# Designing a minibinder for a MarR family regulator

The target is a DNA-binding MarR family transcriptional regulator from Actinomycetes: MSRVARKDPAEQRPEPLTPDEEAVVRSLSRVIYALPRAIDADMLREQRMSLVEFLALVSLSEAPDRQLRMSELAASVEMSLSGMTRLATRLETQGLIRRIRSEEDARGLNARLTNAGLARLQEAWPSNLASVRRHFLDHLTELDLRKLAAALQNVAT

The starting binder has 63 residues: SDEATIQLSFVLALNKAAKEGEDIEAVYKEYIRLLKENGTDTPESVKFLKQVYEDKKAEVEAQ

This is the structural model for those sequences.
């Protein structure tokens, strides 16, 4: 009479997290929230540049012809288009980018990295690297970074 | 357990809602309710959700 098929739906639920799994998930939540904020604070203090401004310049520097549509730039830093428009105005006022007409959409705008913007990105890069080390990488010294990187590359792919 | 997964899901849902221009206060209220419904509304988790929400709101308003 004992049958596996007699389990009710509640007994078929995924297993609860183990204590170690719970610790990883809880820590991940704090990293996702706190790490960008910590880097942002360092970048603002050392470079007078927000993390999102830095990442926008990085995205442009890696794009073909160092330009992206405004919507693509906004998506690259997970920002609304209206927010990106204000950020682009600040960057353009500093001479770091230019907004130009899109060849694909005459009413649309692209953002293009200027030579000054590239130079500013290169100037800020050491502060970003140091901040990533201080807040993240320096805490991983007992781990095998090669194995960690391999595992993380499979997350959310 | 449920507390840890609710915290992670909240951070992700809030970020997504902000990116899409959706109502982030509604996400916050939904996840506070979810903590309470599961009996996992510890002071620490409630404070965490509130702090994350308030910081995201300030970021969106400053854009």
């Amino acid at each position: 009479m004992s049958r596996v098929a007699r389990k009710d739906p509640a007994e078929q639920r995924p297993e609860p997290l183990t204590p170690d799994e719970e610790a990883v998930v809880r820590s991940l939540s704090r990293v996702i929230y706190a790490l960008p904020r910590a880097i942002d604070a360092d970048m603002l203090r050392e470079q007078r540049m927000s993390l999102v401004e830095f990442l926008a310049l990085v995205s442009l520097s890696e794009a073909p012809d160092r330009q992206l549509r405004m919507s693509e730039l906004a998506a690259s830093v997970e920002m609304s288009l209206s927010g990106m428009t204000r950020l682009a105005t600040r960057l353009e006022t500093q001479g770091l980018i230019r907004r130009i007409r899109s060849e694909e959409d005459a009413r649309g705008l692209n953002a293009r990295l200027t030579n000054a913007g590239l130079a500013r990105l290169q100037e800020a890069w050491p502060s970003n690297l140091a901040s990533v080390r201080r807040h993240f990488l320096d805490h991983l010294t007992e781990l095998d970074l090669r194995k960690l990187a391999a595992a993380l590359q499979n997350v959310a792919t | 357990s449920d507390e840890a997964t609710i915290q992670l899901s909240f951070v992700l849902a809030l970020n997504k809602a902000a990116k899409e221009g959706e109502d982030i206060e509604a996400v916050y209220k939904e996840y506070i309710r979810l903590l309470k419904e599961n009996g996992t509304d510890t002071p620490e988790s409630v404070k965490f959700l509130k702090q994350v929400y308030e910081d995201k709101k300030a970021e969106v308003e400053a854009q």

The site centres on a helical stretch of the target from Glu22 to Arg37, which offers hydrophobic side chains, a tyrosine and several arginines. The binder lays its first and third helices against it and also reaches the target's Glu78 and Arg86. All structures and binding outcomes here are computed predictions, and none has been measured in an assay.

Each design makes one change to the reference, meaning the best design so far. The starting binder is the first reference.

## Along the target's helix

Does F48Y leave the binder's predicted affinity intact? No, it drops sharply. The binder's Phe48, in helix 3, rests against the target's Ser29, whereas the tyrosine design has no reliable bound arrangement. The extra hydroxyl may need more room than the spot offers, though there are no dependable new contacts to confirm this.

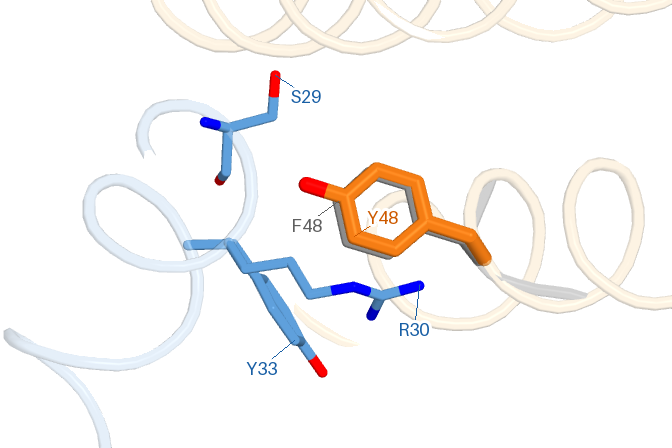
F48Y is overlaid on the earlier pose near target Ser29, Arg30 and Tyr33, with the old side chain gray, the new one orange and the target's residues blue. These views use one predicted model apiece and draw its polar contacts as dashes; only those that persist from model to model count as bonds in the text.

Would the A4F design be expected to bind less well than the reference? Yes, much less well. The binder's Ala4, in helix 1, nestles against the target's Glu22, Val25 and Arg26. With phenylalanine there, the complex cannot be modelled with confidence, which suggests that the ring is too bulky for so close an approach.

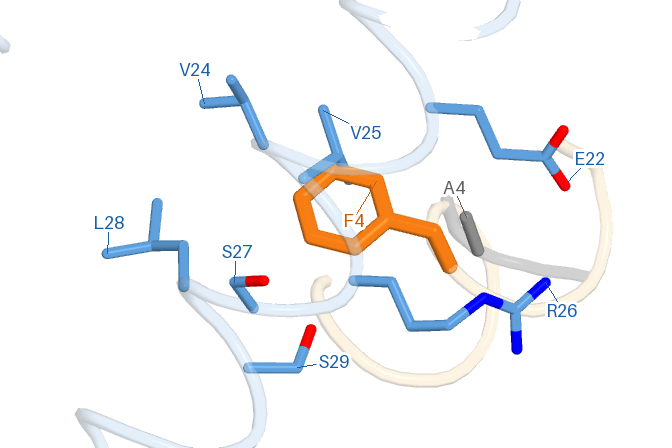
A4F is overlaid on the earlier pose beside the target stretch that includes Glu22, Val25, Arg26 and Ser29.

Is Q7E predicted to gain affinity? Yes, by a large margin. The binder's Gln7, in helix 1, only grazes the target's Arg26 and Ser29, while glutamate forms salt bridges with both Arg26 and Arg30. It has much the same shape as glutamine, so the gain probably comes from placing a negative charge between two positive ones. Q7E is carried forward in the new reference.

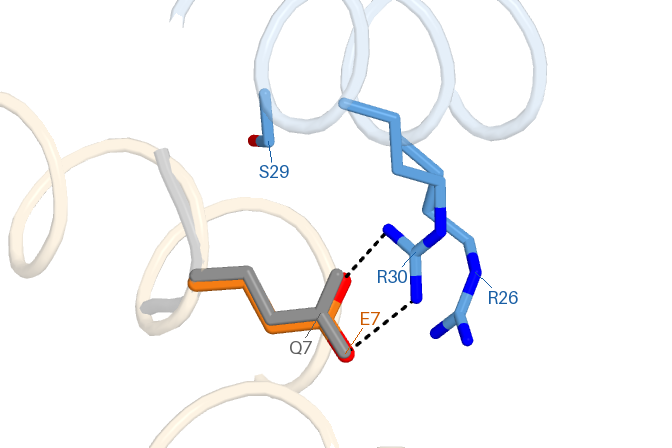
Q7E is shown with target Arg26, Ser29 and Arg30.

Does modelled affinity survive V11I? No, it falls. The binder's Val11, in helix 1, lies against the target's Ile32. Isoleucine keeps that contact and also meets Ser29, and the binder's Lys19 gains a salt bridge with the target's Glu78. These additions do not explain the loss, although the extra carbon may crowd a snug fit.

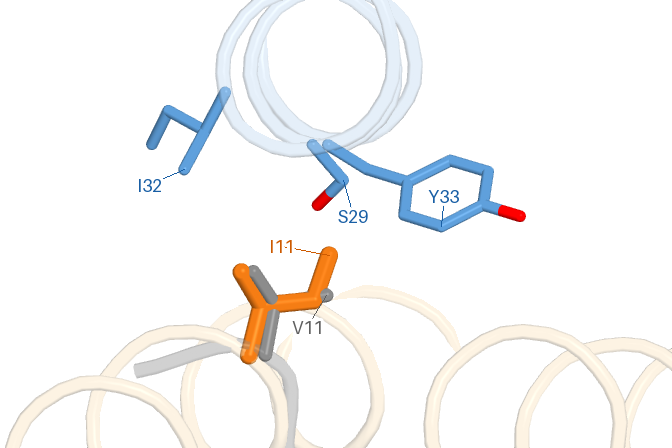
V11I is shown with target Ser29, Ile32 and Tyr33.

Would F48W weaken predicted binding? Yes, it would. In this reference the binder's Phe48 sits against the target's Ser29, Arg30 and Tyr33, and tryptophan touches the same residues. Taken with the tyrosine result, this hints at a space that suits a plain phenyl ring better than a larger, more polar one.

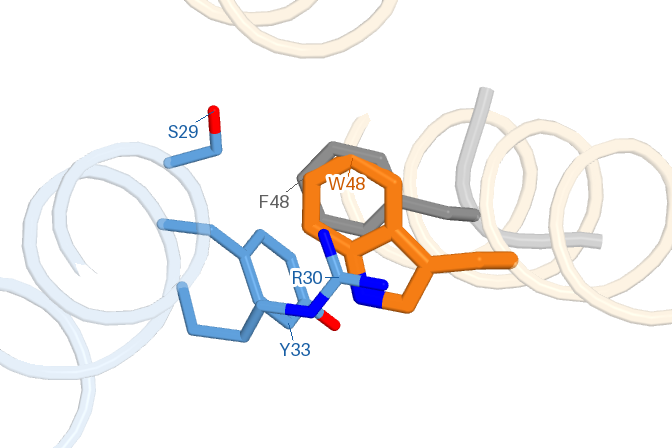
F48W is shown with target Ser29, Arg30 and Tyr33.

## The binder's N-terminal end

Does E3D bring a gain in computed affinity? No, affinity is about the same. The binder's Glu3, in helix 1, forms a salt bridge with the target's Arg26 but also lies near the like charge of its Glu22. The shorter aspartate keeps both the attraction and the repulsion, and the binder's Ser1 adds a backbone hydrogen bond with that same Glu22. The reference keeps Glu3.

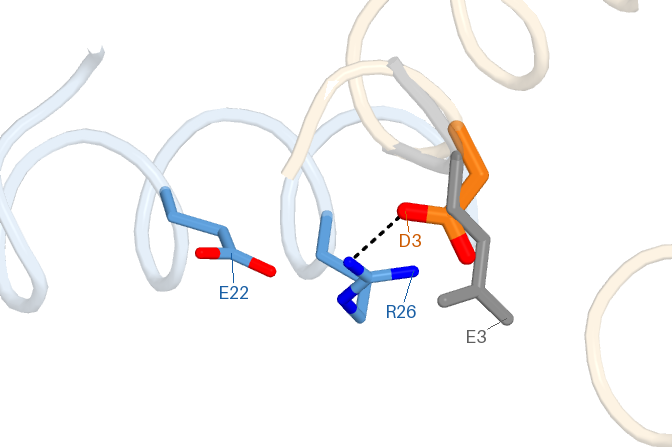
E3D is shown with target Glu22 and Arg26.

Is predicted affinity preserved with S1A? Yes, it is essentially intact. The binder's Ser1 hydrogen-bonds to the target's Glu22, whereas alanine makes no lasting contact. Next door, the binder's Asp2 comes to rest on the target's Leu17. A hydrogen bond at an exposed chain end is probably worth little, since water can replace it. Ser1 stays.

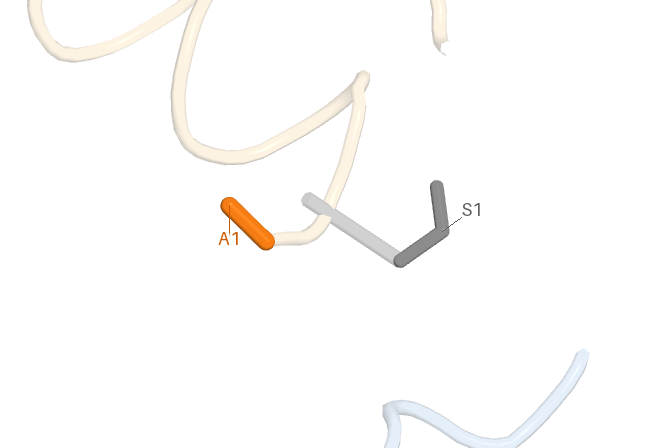
S1A is shown with the old binder overlaid on the new pose and no target residue close enough to draw.

Would the E7H design bind less well than the reference in the prediction? Yes, less well. The salt bridges from the binder's Glu7 to the target's Arg26 and Arg30 disappear, and histidine merely brushes Arg26 and Ser29, as glutamine did. The binder's Phe48 also loses touch with the target's Arg30. This supports the idea that negative charge is what counts at position 7.

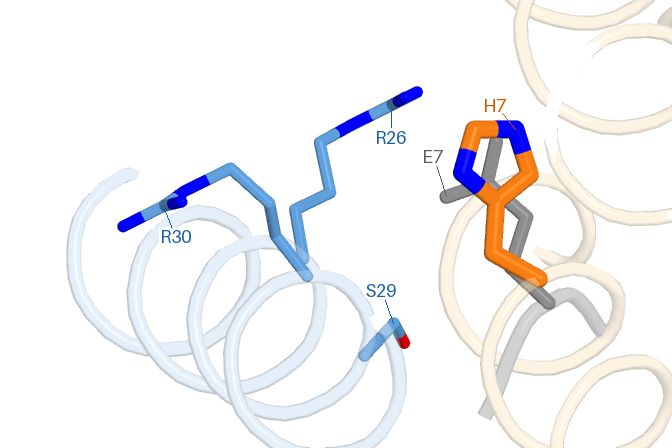
E7H is shown with target Arg26, Ser29 and Arg30.

## Helix 1 and helix 3

Is E59D expected to raise affinity? Yes, it improves. The binder's Glu59, in helix 3, forms a salt bridge with the target's Arg37, and so does aspartate, so the contacts alone do not account for the gain. The shorter side chain may give up less freedom in making the same pair. The reference now carries Q7E+E59D.

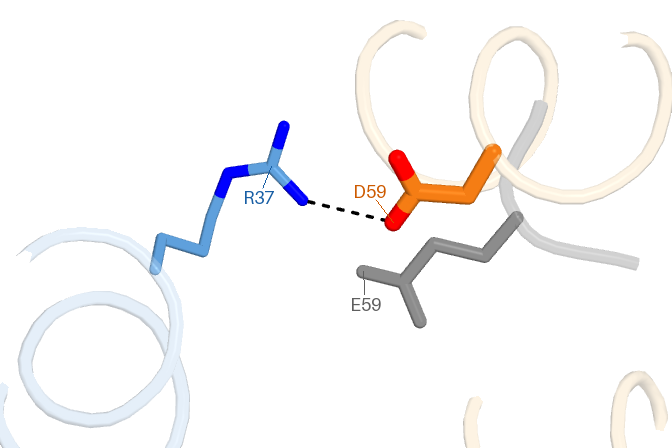
E59D is shown with target Arg37.

Does L8I leave modelled affinity intact? No, it drops steeply. The binder's Leu8, in helix 1, lies against the target's Val25 and Leu28 and shares a backbone hydrogen bond with Ser29. Isoleucine touches all three and Ile32 as well, but the hydrogen bond is gone. The binder's Leu12 also reaches the target's Ile32, while its Gln51 leaves the target's Tyr33. Isoleucine branches closer to the backbone than leucine, which may alter how the helix seats.

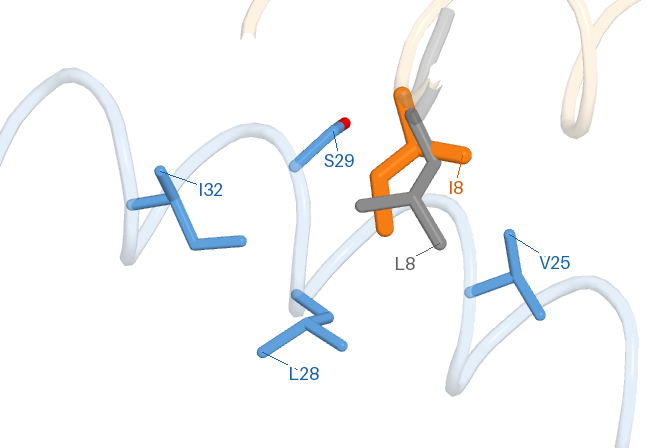
L8I is shown with target Val25, Leu28, Ser29 and Ile32.

Would E3A be predicted to bind less well than the reference? No, about as well. Alanine at binder position 3 hardly reaches the target's Arg26, giving up the salt bridge but also escaping repulsion from Glu22. The two effects may cancel. Elsewhere, the binder's Ser1 gains a hydrogen bond to the target's Glu22, and its Gln51 comes away from the target's Tyr33. The change is not kept.

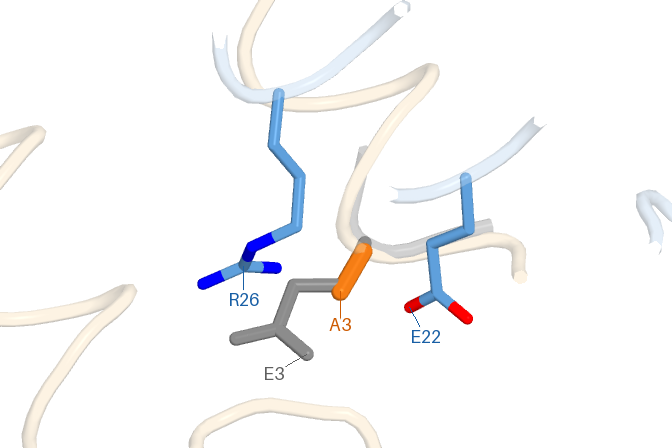
E3A is shown with target Glu22 and Arg26.

Does D55N improve computed affinity? No, it reduces it. The binder's Asp55, in helix 3, lies against the target's Tyr33 and Arg37, with a hydrogen bond to the first and a salt bridge to the second. Asparagine keeps everything except the salt bridge. The two side chains are nearly the same shape, which points to the charge as the cause.

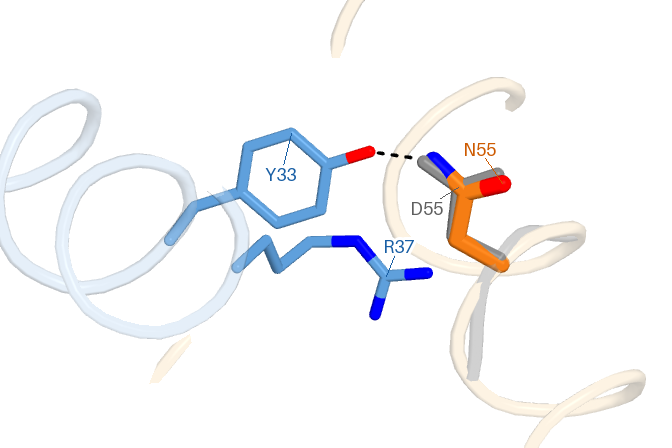
D55N is shown with target Tyr33 and Arg37.

Does predicted affinity hold up with A4I? No, it declines. The binder's Ala4 touches the target's Val25 and Arg26, and isoleucine adds Glu22. Among other binder residues, Ser45 gains a hydrogen bond to the target's Arg26, Glu3 moves away from the target's Glu22, and Gln51 loses the target's Tyr33. As with phenylalanine, the likely problem is bulk where the helices run close together.

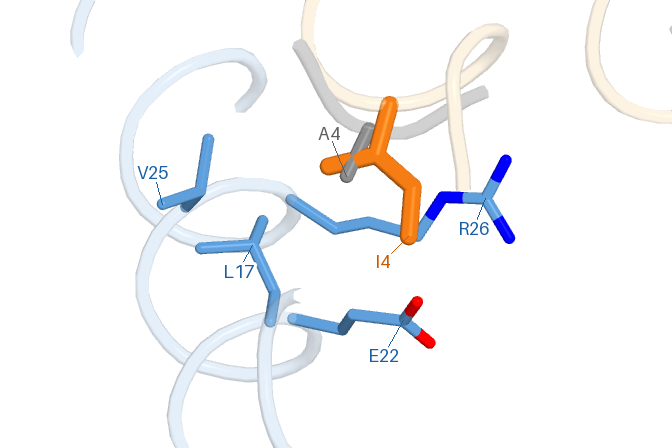
A4I is shown with target Leu17, Glu22, Val25 and Arg26.

## Helix 3 and its neighbouring loops

Would the D55Q design be expected to bind less well than the reference? Yes, it would. Glutamine at binder position 55 still leans on the target's Tyr33 and Arg37, but makes neither aspartate's hydrogen bond nor its salt bridge. As with asparagine, a neutral amide seems a poor substitute for the acid.

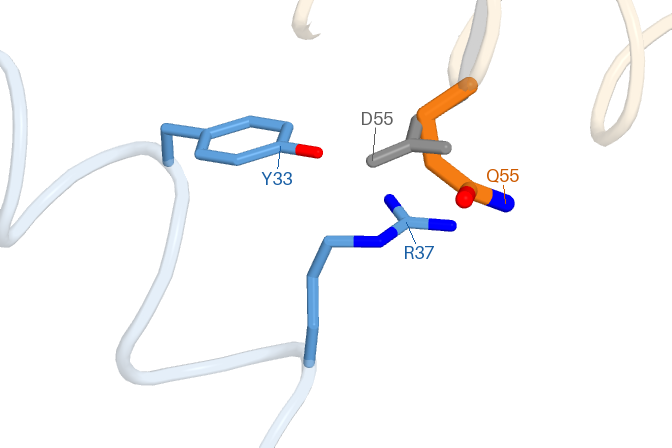
D55Q is shown with target Tyr33 and Arg37.

Is Q63E a predicted gain in affinity? No, affinity is more or less unchanged. The binder's C-terminal Gln63 only skims the target's Arg86, and glutamate forms a salt bridge with it. A charge pair at a loose, solvent-exposed end may add little. The reference keeps Gln63.

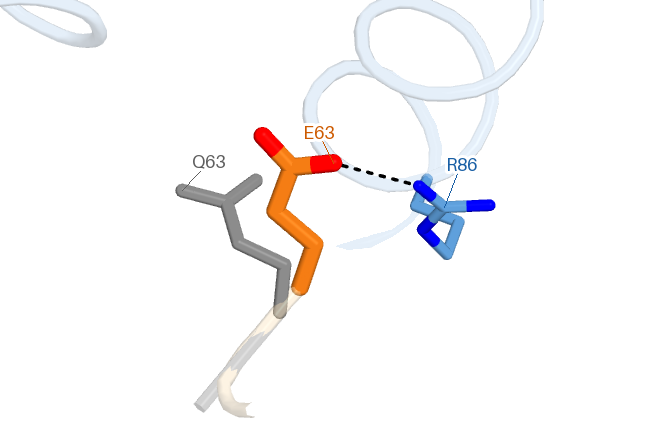
Q63E is shown with target Arg86.

Does F48W leave modelled affinity intact now that the reference includes E59D? No, it falls a long way. Like the binder's Phe48, tryptophan contacts the target's Ser29, Arg30 and Tyr33. However, the binder's Glu44 loses its salt bridge to the target's Arg26, and its Gln51 no longer rests on the target's Tyr33. The larger ring may be nudging helix 3 out of place.

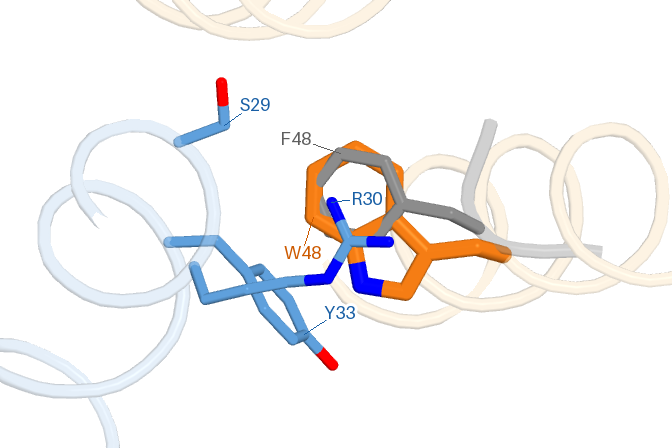
F48W is shown in the Q7E+E59D background with target Ser29, Arg30 and Tyr33.

Would T40V lower predicted affinity? No, it stays about level. Position 40 lies in a binder loop, where neither threonine nor valine keeps up any contact with the target, so little effect is unsurprising. The binder's Ser45 gains a hydrogen bond to the target's Arg26, with no evident benefit. Thr40 stays.

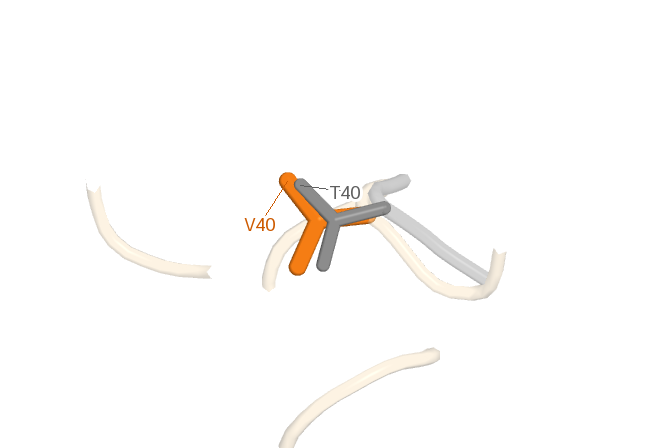
T40V is shown with no target residue close enough to draw.

Is D55F computed to increase affinity? No, it reduces it greatly. Phenylalanine at binder position 55 lies against the target's Tyr33 and Arg37 but cannot make aspartate's hydrogen bond or salt bridge. The binder's Gln51 also loses the target's Tyr33, while its Ser45 and Gln63 gain hydrogen bonds with the target's Arg26 and Arg86, respectively. Losing the charge probably hurts again, and a bulky ring in a polar spot may add to the cost.

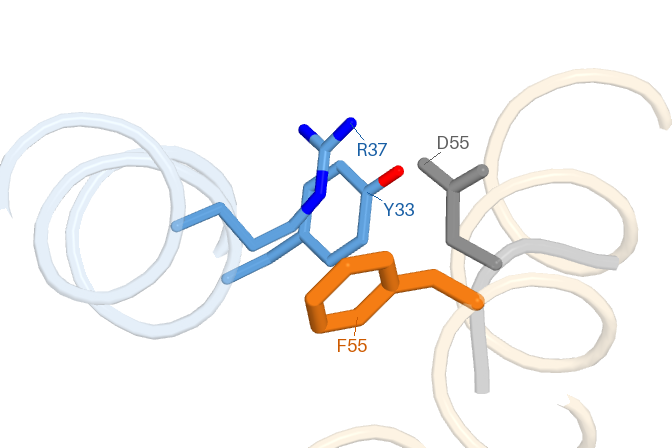
D55F is shown with target Tyr33 and Arg37.

## The whole interface

The best design overall is Q7E+E59D, which has a confidently modelled interface and is predicted to bind far better than the starting binder.

Its sequence is: SDEATIELSFVLALNKAAKEGEDIEAVYKEYIRLLKENGTDTPESVKFLKQVYEDKKADVEAQ

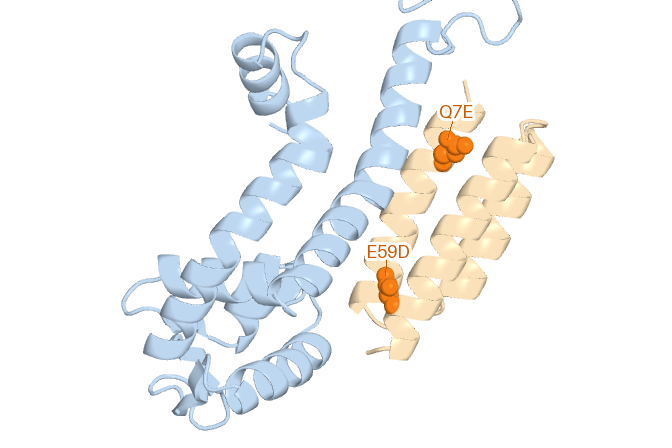
The final complex has the target in pale blue, the binder in pale orange and the side chains that differ from the start as orange spheres.

What does this target want from a binder? The predictions favor acids facing its arginines: the binder's Glu7 at the target's Arg26 and Arg30, and the binder's Asp55 and Asp59 at the target's Arg37, with Asp55 also bonding to Tyr33. The binder's Glu44, Gln51 and Val52 support these patches, though none is varied here.

They also favor closely fitted nonpolar side chains on the binder: a small Ala4 by the target's Val25 and Arg26, Leu8 on Val25 and Leu28, Val11 on Ile32, and Phe48 against Ser29, Arg30 and Tyr33. Binder positions 1, 3, 40 and 63 tolerate the changes tried but gain nothing from them.

What the predictions advise against is added bulk at binder positions 4, 11 and 48, isoleucine at 8, and loss of the negative charge at 7 or 55.